# Reshaping a nanobody against a Rickettsia AsnC/Lrp protein

The surface this nanobody covers is mostly helical, with hydrophobic and aromatic side chains set among polar and charged ones. It belongs to an AsnC/Lrp ligand binding domain-containing transcription regulator from Rickettsia, and the sequence may represent just one domain.

Target: MKKKENEQIYKTAFQGLSYIVIRFKKIDFDIILPFIKKFINLDKSCVHIYTDSFLVNIAIMIPELREKVIPFLKKTKSPYLKEIQALNH

Starting nanobody: QVQLQESGGGLVQAGGSLRLSCAASGSISSLNLMGWYRQAPGKQREFVAISLADTLQYAGSVKGRFTISRDNAKNTVYLQMNSLEPEDTAVYYCNVMKDGQRYWGQGTQVTVSA

In silico complex, binder last:
Amino acid sequence: MKKKENEQIYKTAFQGLSYIVIRFKKIDFDIILPFIKKFINLDKSCVHIYTDSFLVNIAIMIPELREKVIPFLKKTKSPYLKEIQALNH
Amino acid sequence: QVQLQESGGGLVQAGGSLRLSCAASGSISSLNLMGWYRQAPGKQREFVAISLADTLQYAGSVKGRFTISRDNAKNTVYLQMNSLEPEDTAVYYCNVMKDGQRYWGQGTQVTVSA
Repeated sequence: MKKKENEQIYKTAFQGLSYIVIRFKKIDFDIILPFIKKFINLDKSCVHIYTDSFLVNIAIMIPELREKVIPFLKKTKSPYLKEIQALNH
Repeated sequence: QVQLQESGGGLVQAGGSLRLSCAASGSISSLNLMGWYRQAPGKQREFVAISLADTLQYAGSVKGRFTISRDNAKNTVYLQMNSLEPEDTAVYYCNVMKDGQRYWGQGTQVTVSA
């Protein structure tokens, strides 16, 4: 499977999941967790960026998941980490 | 591609008010995270307010004094700043997250005199 073909599939998937989180303010974190763990450490800029964006959207839209998301934002070295941590207080 | 242009900064006396505007060019909707940040001389850029859909969040130091709002028809986000204090003096930046990328405006200076 070609590298660019994989990246497009992951981009589309994370964008769709982000839309669901933003629109419905809900997601089954246990279902998505294996996806997050699989892709958070991949050395591919678009996958890392979309994984981070998706986690940020969860943390903003779903406060009860914020504490579960923060460790992953630390791993992505998210530029939004400080904002998300501030919202926890 | 997204381009952001801030406006509305200036000099104001303590206790006064200012309204900042940030016009976005390109495809931006209420589903894109937008926010206001500020940077005082010699300090790190800090979060002020963010907007994502119907969710609005504020830094503790500005809560109750600042209000973020959006006009989706004009593709514009606003920051209403009331009860301004000298400690609010900074360059204020608009920010949007689109397609996983963070875009910044050039900033607008706000100066609050005692």

All structures and outcomes here are computed predictions, with no experimental test behind them. Residues are numbered sequentially along each chain, without an antibody numbering scheme. Every replacement is in the nanobody, and each mutant is built on and compared with the baseline, the best design so far.

## 1. L33→F, Q57→R, R102→M

Problem: L33 in CDR1 rests against target I60 and Y80, and Q57 in CDR2 against target L87. R102 in CDR3 hydrogen-bonds to target P79 and Y80, lies along both, and forms a salt bridge with target E83. What happens when all three change?

Solution: The mutant ranks far worse, and the model cannot place it reliably. Phenylalanine may crowd its site, or methionine may fail to make up for the lost polar bonds; the effects cannot be separated.

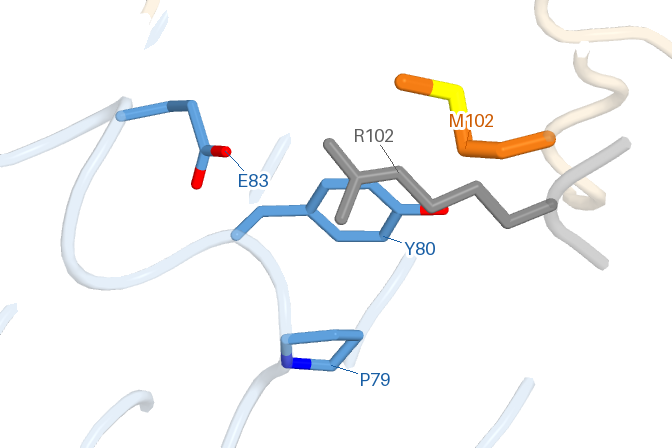
R102→M beside target P79, Y80 and E83, with the old side chain gray, the new one orange and target residues blue. Here and below, any dashes link polar atoms that lie close in one sampled model; only those that persist from model to model count as bonds in the text.

## 2. A53→H, M97→D, R102→D

Problem: A53 in CDR2 grazes target I22 and M61, M97 in CDR3 lies against target S53 and Y80, and R102 pairs with target E83. How do a histidine and two acids fare?

Solution: They are predicted to be deleterious, and the nanobody docks differently. H53 meets target S53, V56, N57 and Y80, hydrogen-bonding to N57. D97 pairs with target K25, while D102 has no lasting partner. Reversing the charge that faced target E83 may help unseat the original arrangement.

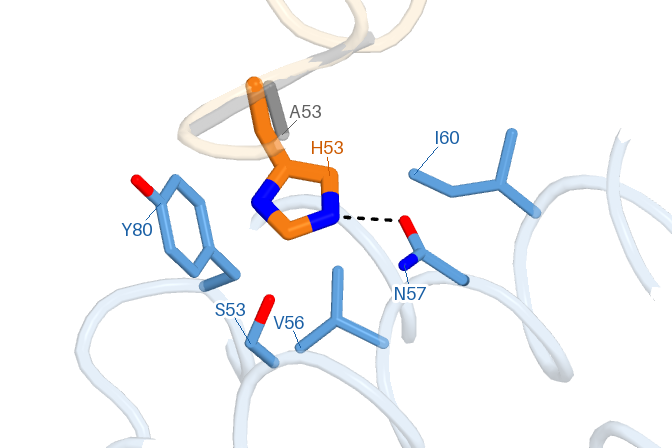
A53→H near target S53, V56, N57, I60 and Y80, with the old binder laid onto the new pose.

## 3. N95→T

Problem: N95 in CDR3 only brushes target Y80. Does a shorter, branched polar residue serve as well?

Solution: Threonine is inferior by the score, and the binding geometry becomes uncertain. So faint a contact does not explain this, though branching might disturb the base of the loop.

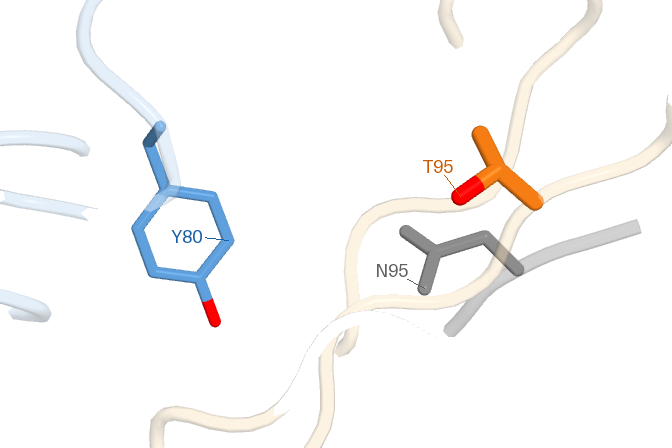
N95→T near target Y80.

## 4. Q101→V

Problem: Q101 in CDR3 makes glancing contact with target I49. What does a hydrophobic residue do here?

Solution: The replacement is predicted to be neutral and is not kept. Valine finds no consistent partner, and the hydrogen bond from framework Q44 to target K82 disappears. Position 101 seems peripheral.

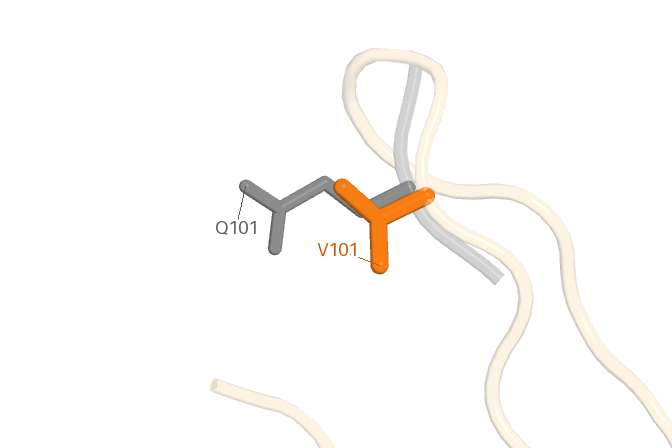
Q101→V, with no target residue close enough to be drawn.

## 5. T55→G

Problem: T55 in CDR2 leans on target M61. What follows from removing its side chain?

Solution: The mutant ranks worse, with no dependable docking. Glycine presumably gives up the contact with the methionine and loosens the loop.

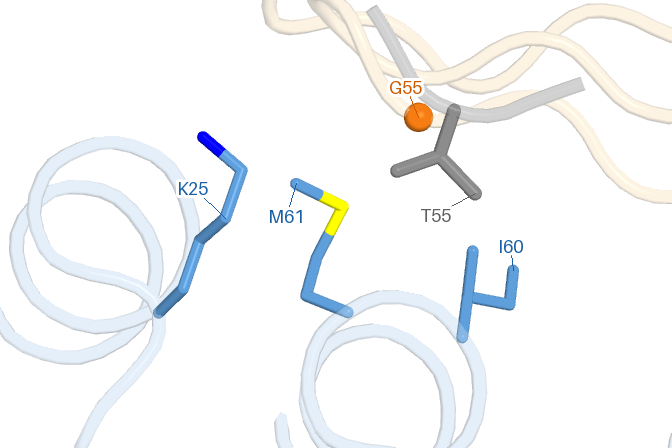
T55→G near target K25, I60 and M61.

## 6. L31→G, I50→V, G100→M

Problem: L31 in CDR1 covers target Y19 and I22, and I50 in CDR2 meets target I60. G100 in CDR3 skims target I49, Y50 and S53. What if bulk moves from the first two positions to the third?

Solution: This is expected to reduce affinity, and the complex is poorly defined. Two hydrophobic contacts are probably weakened, and methionine may be too long for its site.

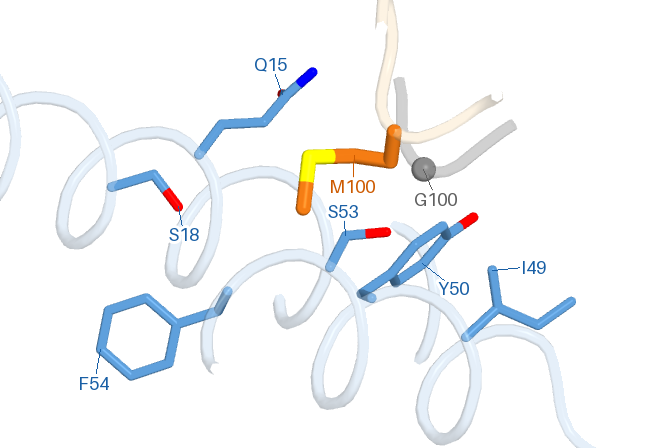
G100→M near target Q15, I49, Y50 and S53.

## 7. A53→I, D54→E, D99→A

Problem: Beside the lightly engaged A53, D54 forms a salt bridge with target K25. D99 in CDR3 hydrogen-bonds to target Q15 and, through backbone, to target Y50. How does the interface respond to these three replacements?

Solution: The mutant is predicted to bind much more weakly, and no trustworthy placement emerges. Isoleucine may crowd CDR2, glutamate may misalign the salt bridge, and alanine cannot make a side-chain hydrogen bond. Any of these could contribute.

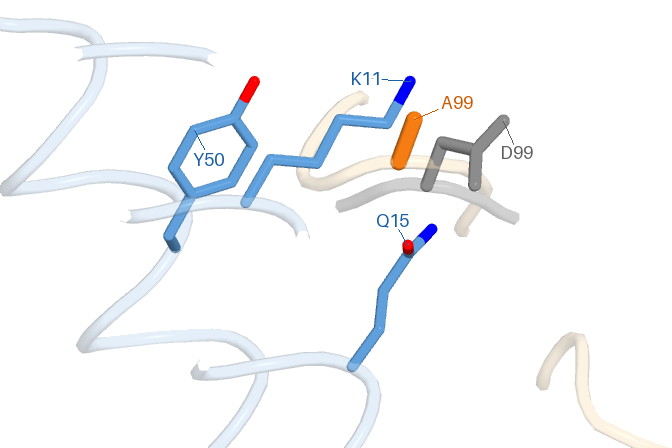
D99→A near target K11, Q15 and Y50.

## 8. Q57→R, G100→A, R102→I

Problem: Q57 touches target L87, G100 skims target I49 and Y50, and R102 bonds to target P79, Y80 and E83. What comes of moving the positive charge to CDR2 and making CDR3 more hydrophobic?

Solution: The combination is predicted to be beneficial and becomes the baseline. R57 keeps the contact with target L87 and hydrogen-bonds to the backbone of target I60, despite the nearby positive charge of target R66. A100 settles against target I49 and Y50, and I102 against target P79 and Y80.

The credit cannot be divided, but the salt bridge to target E83 is evidently dispensable in this setting. Q57→R also appears in mutant 1, so a mutant's fate need not reflect each of its replacements.

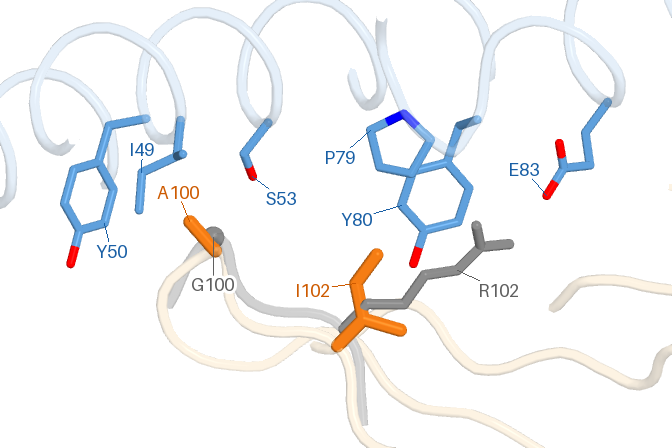
R102→I and G100→A with target I49, Y50, S53, P79, Y80 and E83.

## 9. I102→W

Problem: I102 sits on target P79 and Y80. How does a large aromatic ring suit these two cyclic side chains?

Solution: Tryptophan ranks far worse, and the model settles on no convincing complex. Since both isoleucine and the long but flexible arginine fit here, rigid bulk is the likely difficulty.

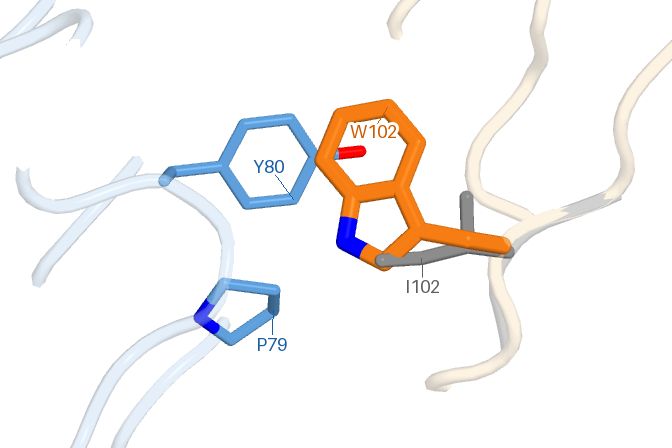
I102→W near target P79 and Y80, with the mutant laid onto the earlier design's pose.

## 10. L33→Y

Problem: L33 contacts both target I60 and Y80. What does tyrosine do in its place?

Solution: It is predicted to be strongly deleterious. Y33 touches the same residues, and nanobody N95 even gains a hydrogen bond to target Y80, so the contacts do not explain the drop. A ring may fit poorly here, which would also agree with the phenylalanine in mutant 1.

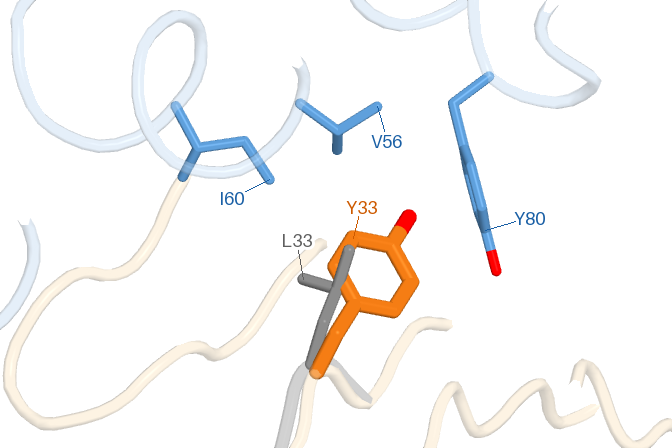
L33→Y with target V56, I60 and Y80.

## 11. R57→S

Problem: R57 touches target L87 and bonds to the backbone of target I60, but lies close to target R66. Which way does a small, uncharged residue tip the balance?

Solution: The mutant is predicted to bind more weakly. Serine still touches target L87 but loses the hydrogen bond. Arginine's reach apparently outweighs any repulsion from the neighbouring charge.

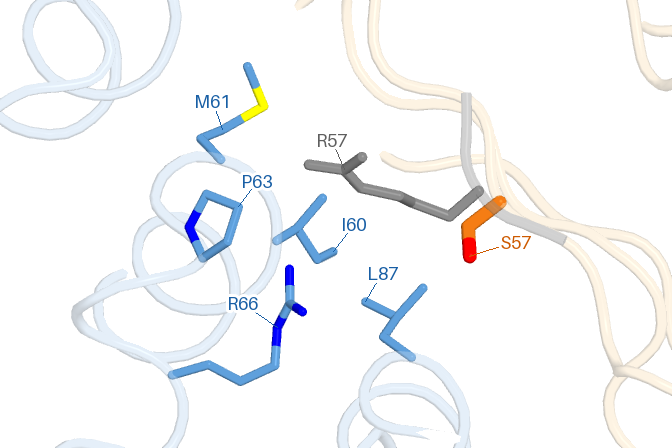
R57→S with target I60, M61, P63, R66 and L87.

## 12. I50→V, L52→D, D54→E

Problem: In CDR2, I50 meets target I60, L52 nestles among target I22, N57, I60 and M61, and D54 pairs with target K25. What does a more acidic, less hydrophobic loop do?

Solution: It is far inferior by the score, and its placement is unreliable. Burying aspartate in a mostly hydrophobic hollow is the likeliest cost, although the other replacements may add to it.

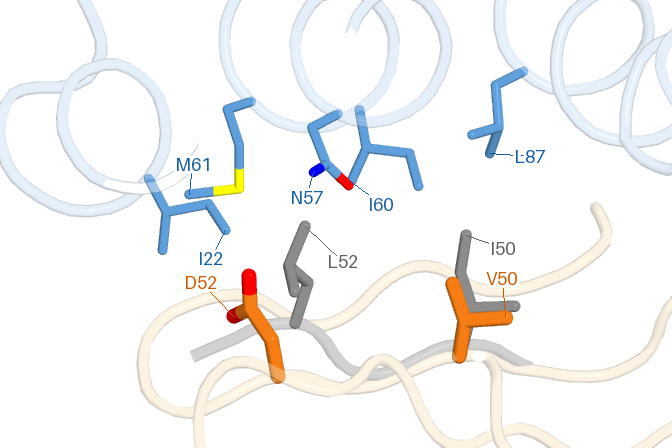
L52→D and I50→V near target I22, N57, I60, M61 and L87, with the mutant laid onto the earlier design's pose.

## 13. M97→R

Problem: M97 lies against target S53 and Y80. How does a longer side chain with a charged tip fare?

Solution: Arginine is expected to enhance affinity, and this mutant becomes the baseline. R97 keeps both contacts and adds hydrogen bonds to target N57 and the backbone of target S53. Its stem probably does the methionine's job while its tip reaches polar partners.

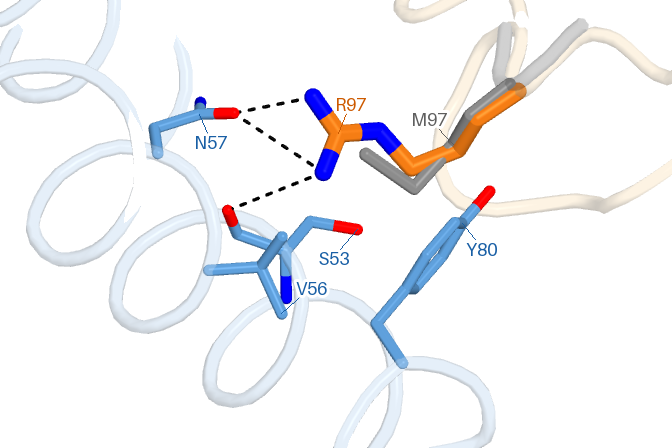
M97→R with target S53, V56, N57 and Y80.

## 14. L52→I, Q101→M, I102→Y

Problem: L52 touches target I22, N57, I60 and M61, Q101 grazes target I49, and I102 covers target P79 and Y80. What do a leucine isomer, a methionine and a tyrosine bring?

Solution: The mutant ranks far worse. I52 retains only target I22, and M101 makes no stable contact. Y102 keeps the old partners and hydrogen-bonds to target D52. Meanwhile, nanobody L31 loses target I22, and L33 loses target I60 and Y80. The new bond seems poor compensation for so much lost hydrophobic contact.

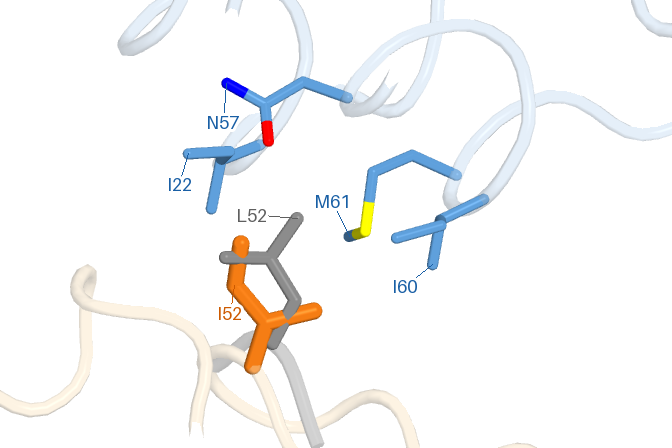
L52→I with target I22, N57, I60 and M61.

## 15. L31→I, L52→F, R97→H

Problem: L31 and L52 both touch target I22, while R97 bonds to target S53 and N57. How much does their exact shape matter?

Solution: These replacements are expected to reduce affinity sharply, and the docking is left unresolved. Histidine lacks arginine's reach, and the reshaped hydrophobic residues may fit badly, but no single cause is established.

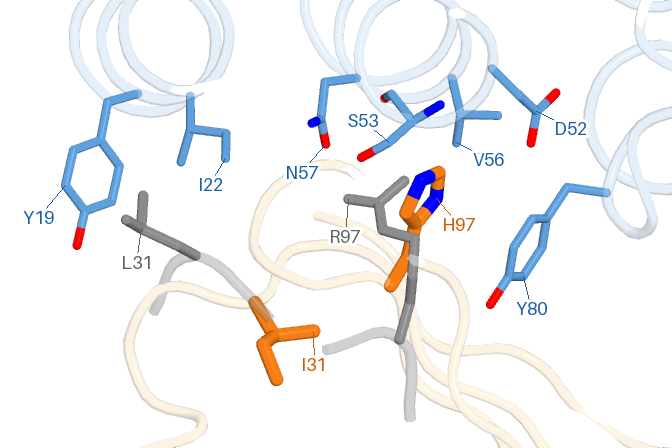
R97→H and L31→I near target Y19, I22, S53, N57 and Y80.

## 16. A53→G, T55→V, L56→Q

Problem: In CDR2, A53 brushes target I22, T55 leans on target M61, and L56 has no regular partner. What is the effect of changing them together?

Solution: The mutant is superior by the score and becomes the baseline. G53 still brushes target I22, V55 lies against target M61, and Q56 stays unengaged. Nanobody D99 loses its bond to target Q15.

The contacts offer no clear explanation. Valine keeps threonine's shape but swaps its hydroxyl for a methyl, which may suit the methionine, though it is not tested alone.

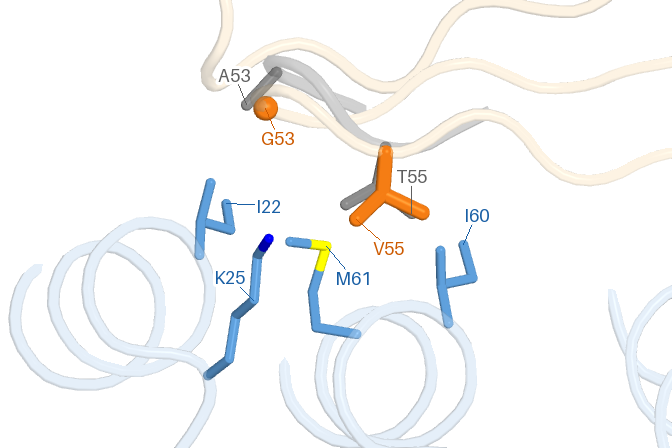
T55→V and A53→G with target I22, K25, I60 and M61.

## 17. R97→M, A100→P, I102→R

Problem: R97 bonds to target S53 and N57, A100 touches target I49 and Y50, and I102 covers target P79 and Y80. What if two starting residues return, with a proline between them?

Solution: The mutant ranks worse. M97 loses the hydrogen bonds, and P100 touches only target I49. R102 regains its original bonds, including the salt bridge to target E83, and nanobody D99 gains contact with target Y50 and a hydrogen bond to target S53. These gains apparently do not offset the losses, in keeping with the value of R97 in mutant 13.

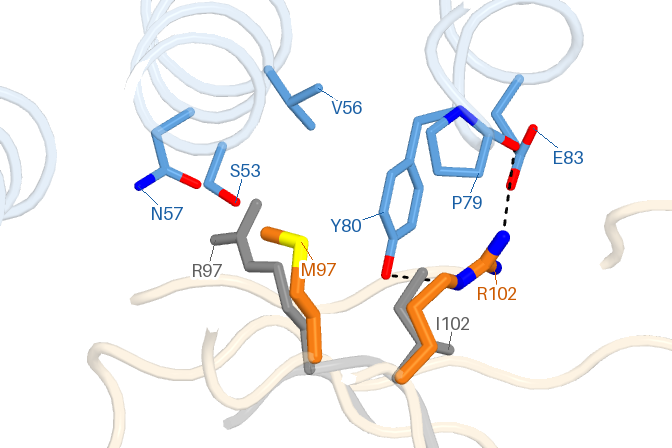
R97→M and I102→R with target S53, V56, N57, P79, Y80 and E83.

## 18. L52→M, R57→E, I102→Y

Problem: L52 fills the hollow by target I60 and M61, R57 bonds to the backbone of target I60 near target R66, and I102 covers target P79 and Y80. How does a charge reversal fare alongside methionine and tyrosine?

Solution: The mutant is predicted to bind far more weakly. M52 and Y102 keep the existing partners, and E57 still touches target L87 while pairing with target R66. Nanobody N95 and D99 gain hydrogen bonds to target Y80 and Q15, respectively.

The contacts alone do not account for so large a fall. Losing the backbone bond at position 57 and putting a ring at 102 are plausible costs, echoing mutants 11 and 9.

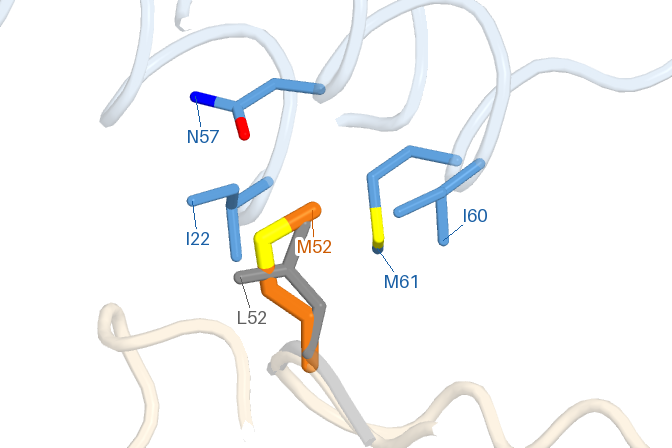
L52→M with target I22, N57, I60 and M61.

## What this target asks of a binder

The best design is mutant 16, which ranks far better than the start and has a confidently predicted interface. It carries A53→G, T55→V, L56→Q, Q57→R, M97→R, G100→A and R102→I.

Final nanobody: QVQLQESGGGLVQAGGSLRLSCAASGSISSLNLMGWYRQAPGKQREFVAISLGDVQRYAGSVKGRFTISRDNAKNTVYLQMNSLEPEDTAVYYCNVRKDAQIYWGQGTQVTVSA

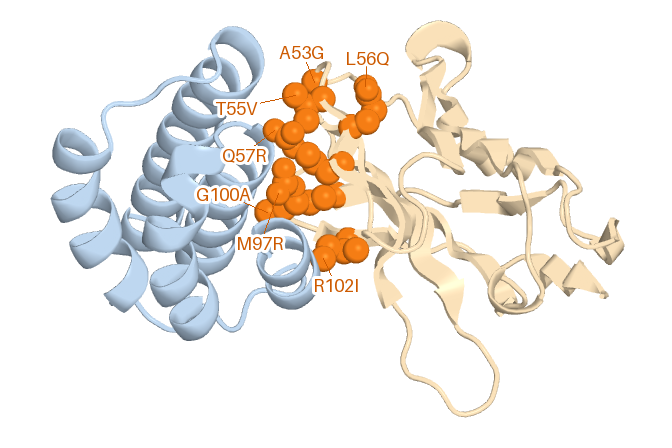
The final complex, with the target pale blue, the binder pale orange and side chains that differ from the start as orange spheres.

The predictions favor aliphatic side chains over the target's hydrophobic surface. Nanobody L31 covers target Y19 and I22, while L33, I50 and L52 gather around target I60. V55 meets target M61, A100 meets target I49 and Y50, and I102 meets target P79 and Y80.

They also favor long hydrogen-bond donors at nanobody positions 57 and 97, where single replacements support arginine. R57 reaches the backbone of target I60, and R97 reaches target S53 and N57. Nanobody D54 keeps its salt bridge to target K25, and framework Y37, F47 and Q44 engage target K82, E83 and L87 between them.

The predictions argue against large rings at nanobody positions 33 and 102, glycine at 55 and threonine at 95. Changing L52 or enlarging residue 53 also looks risky, though both are tested only in combinations. On this surface, a new salt bridge or hydrogen bond is no guarantee of better predicted binding, and the shape of the side chain appears to matter at least as much.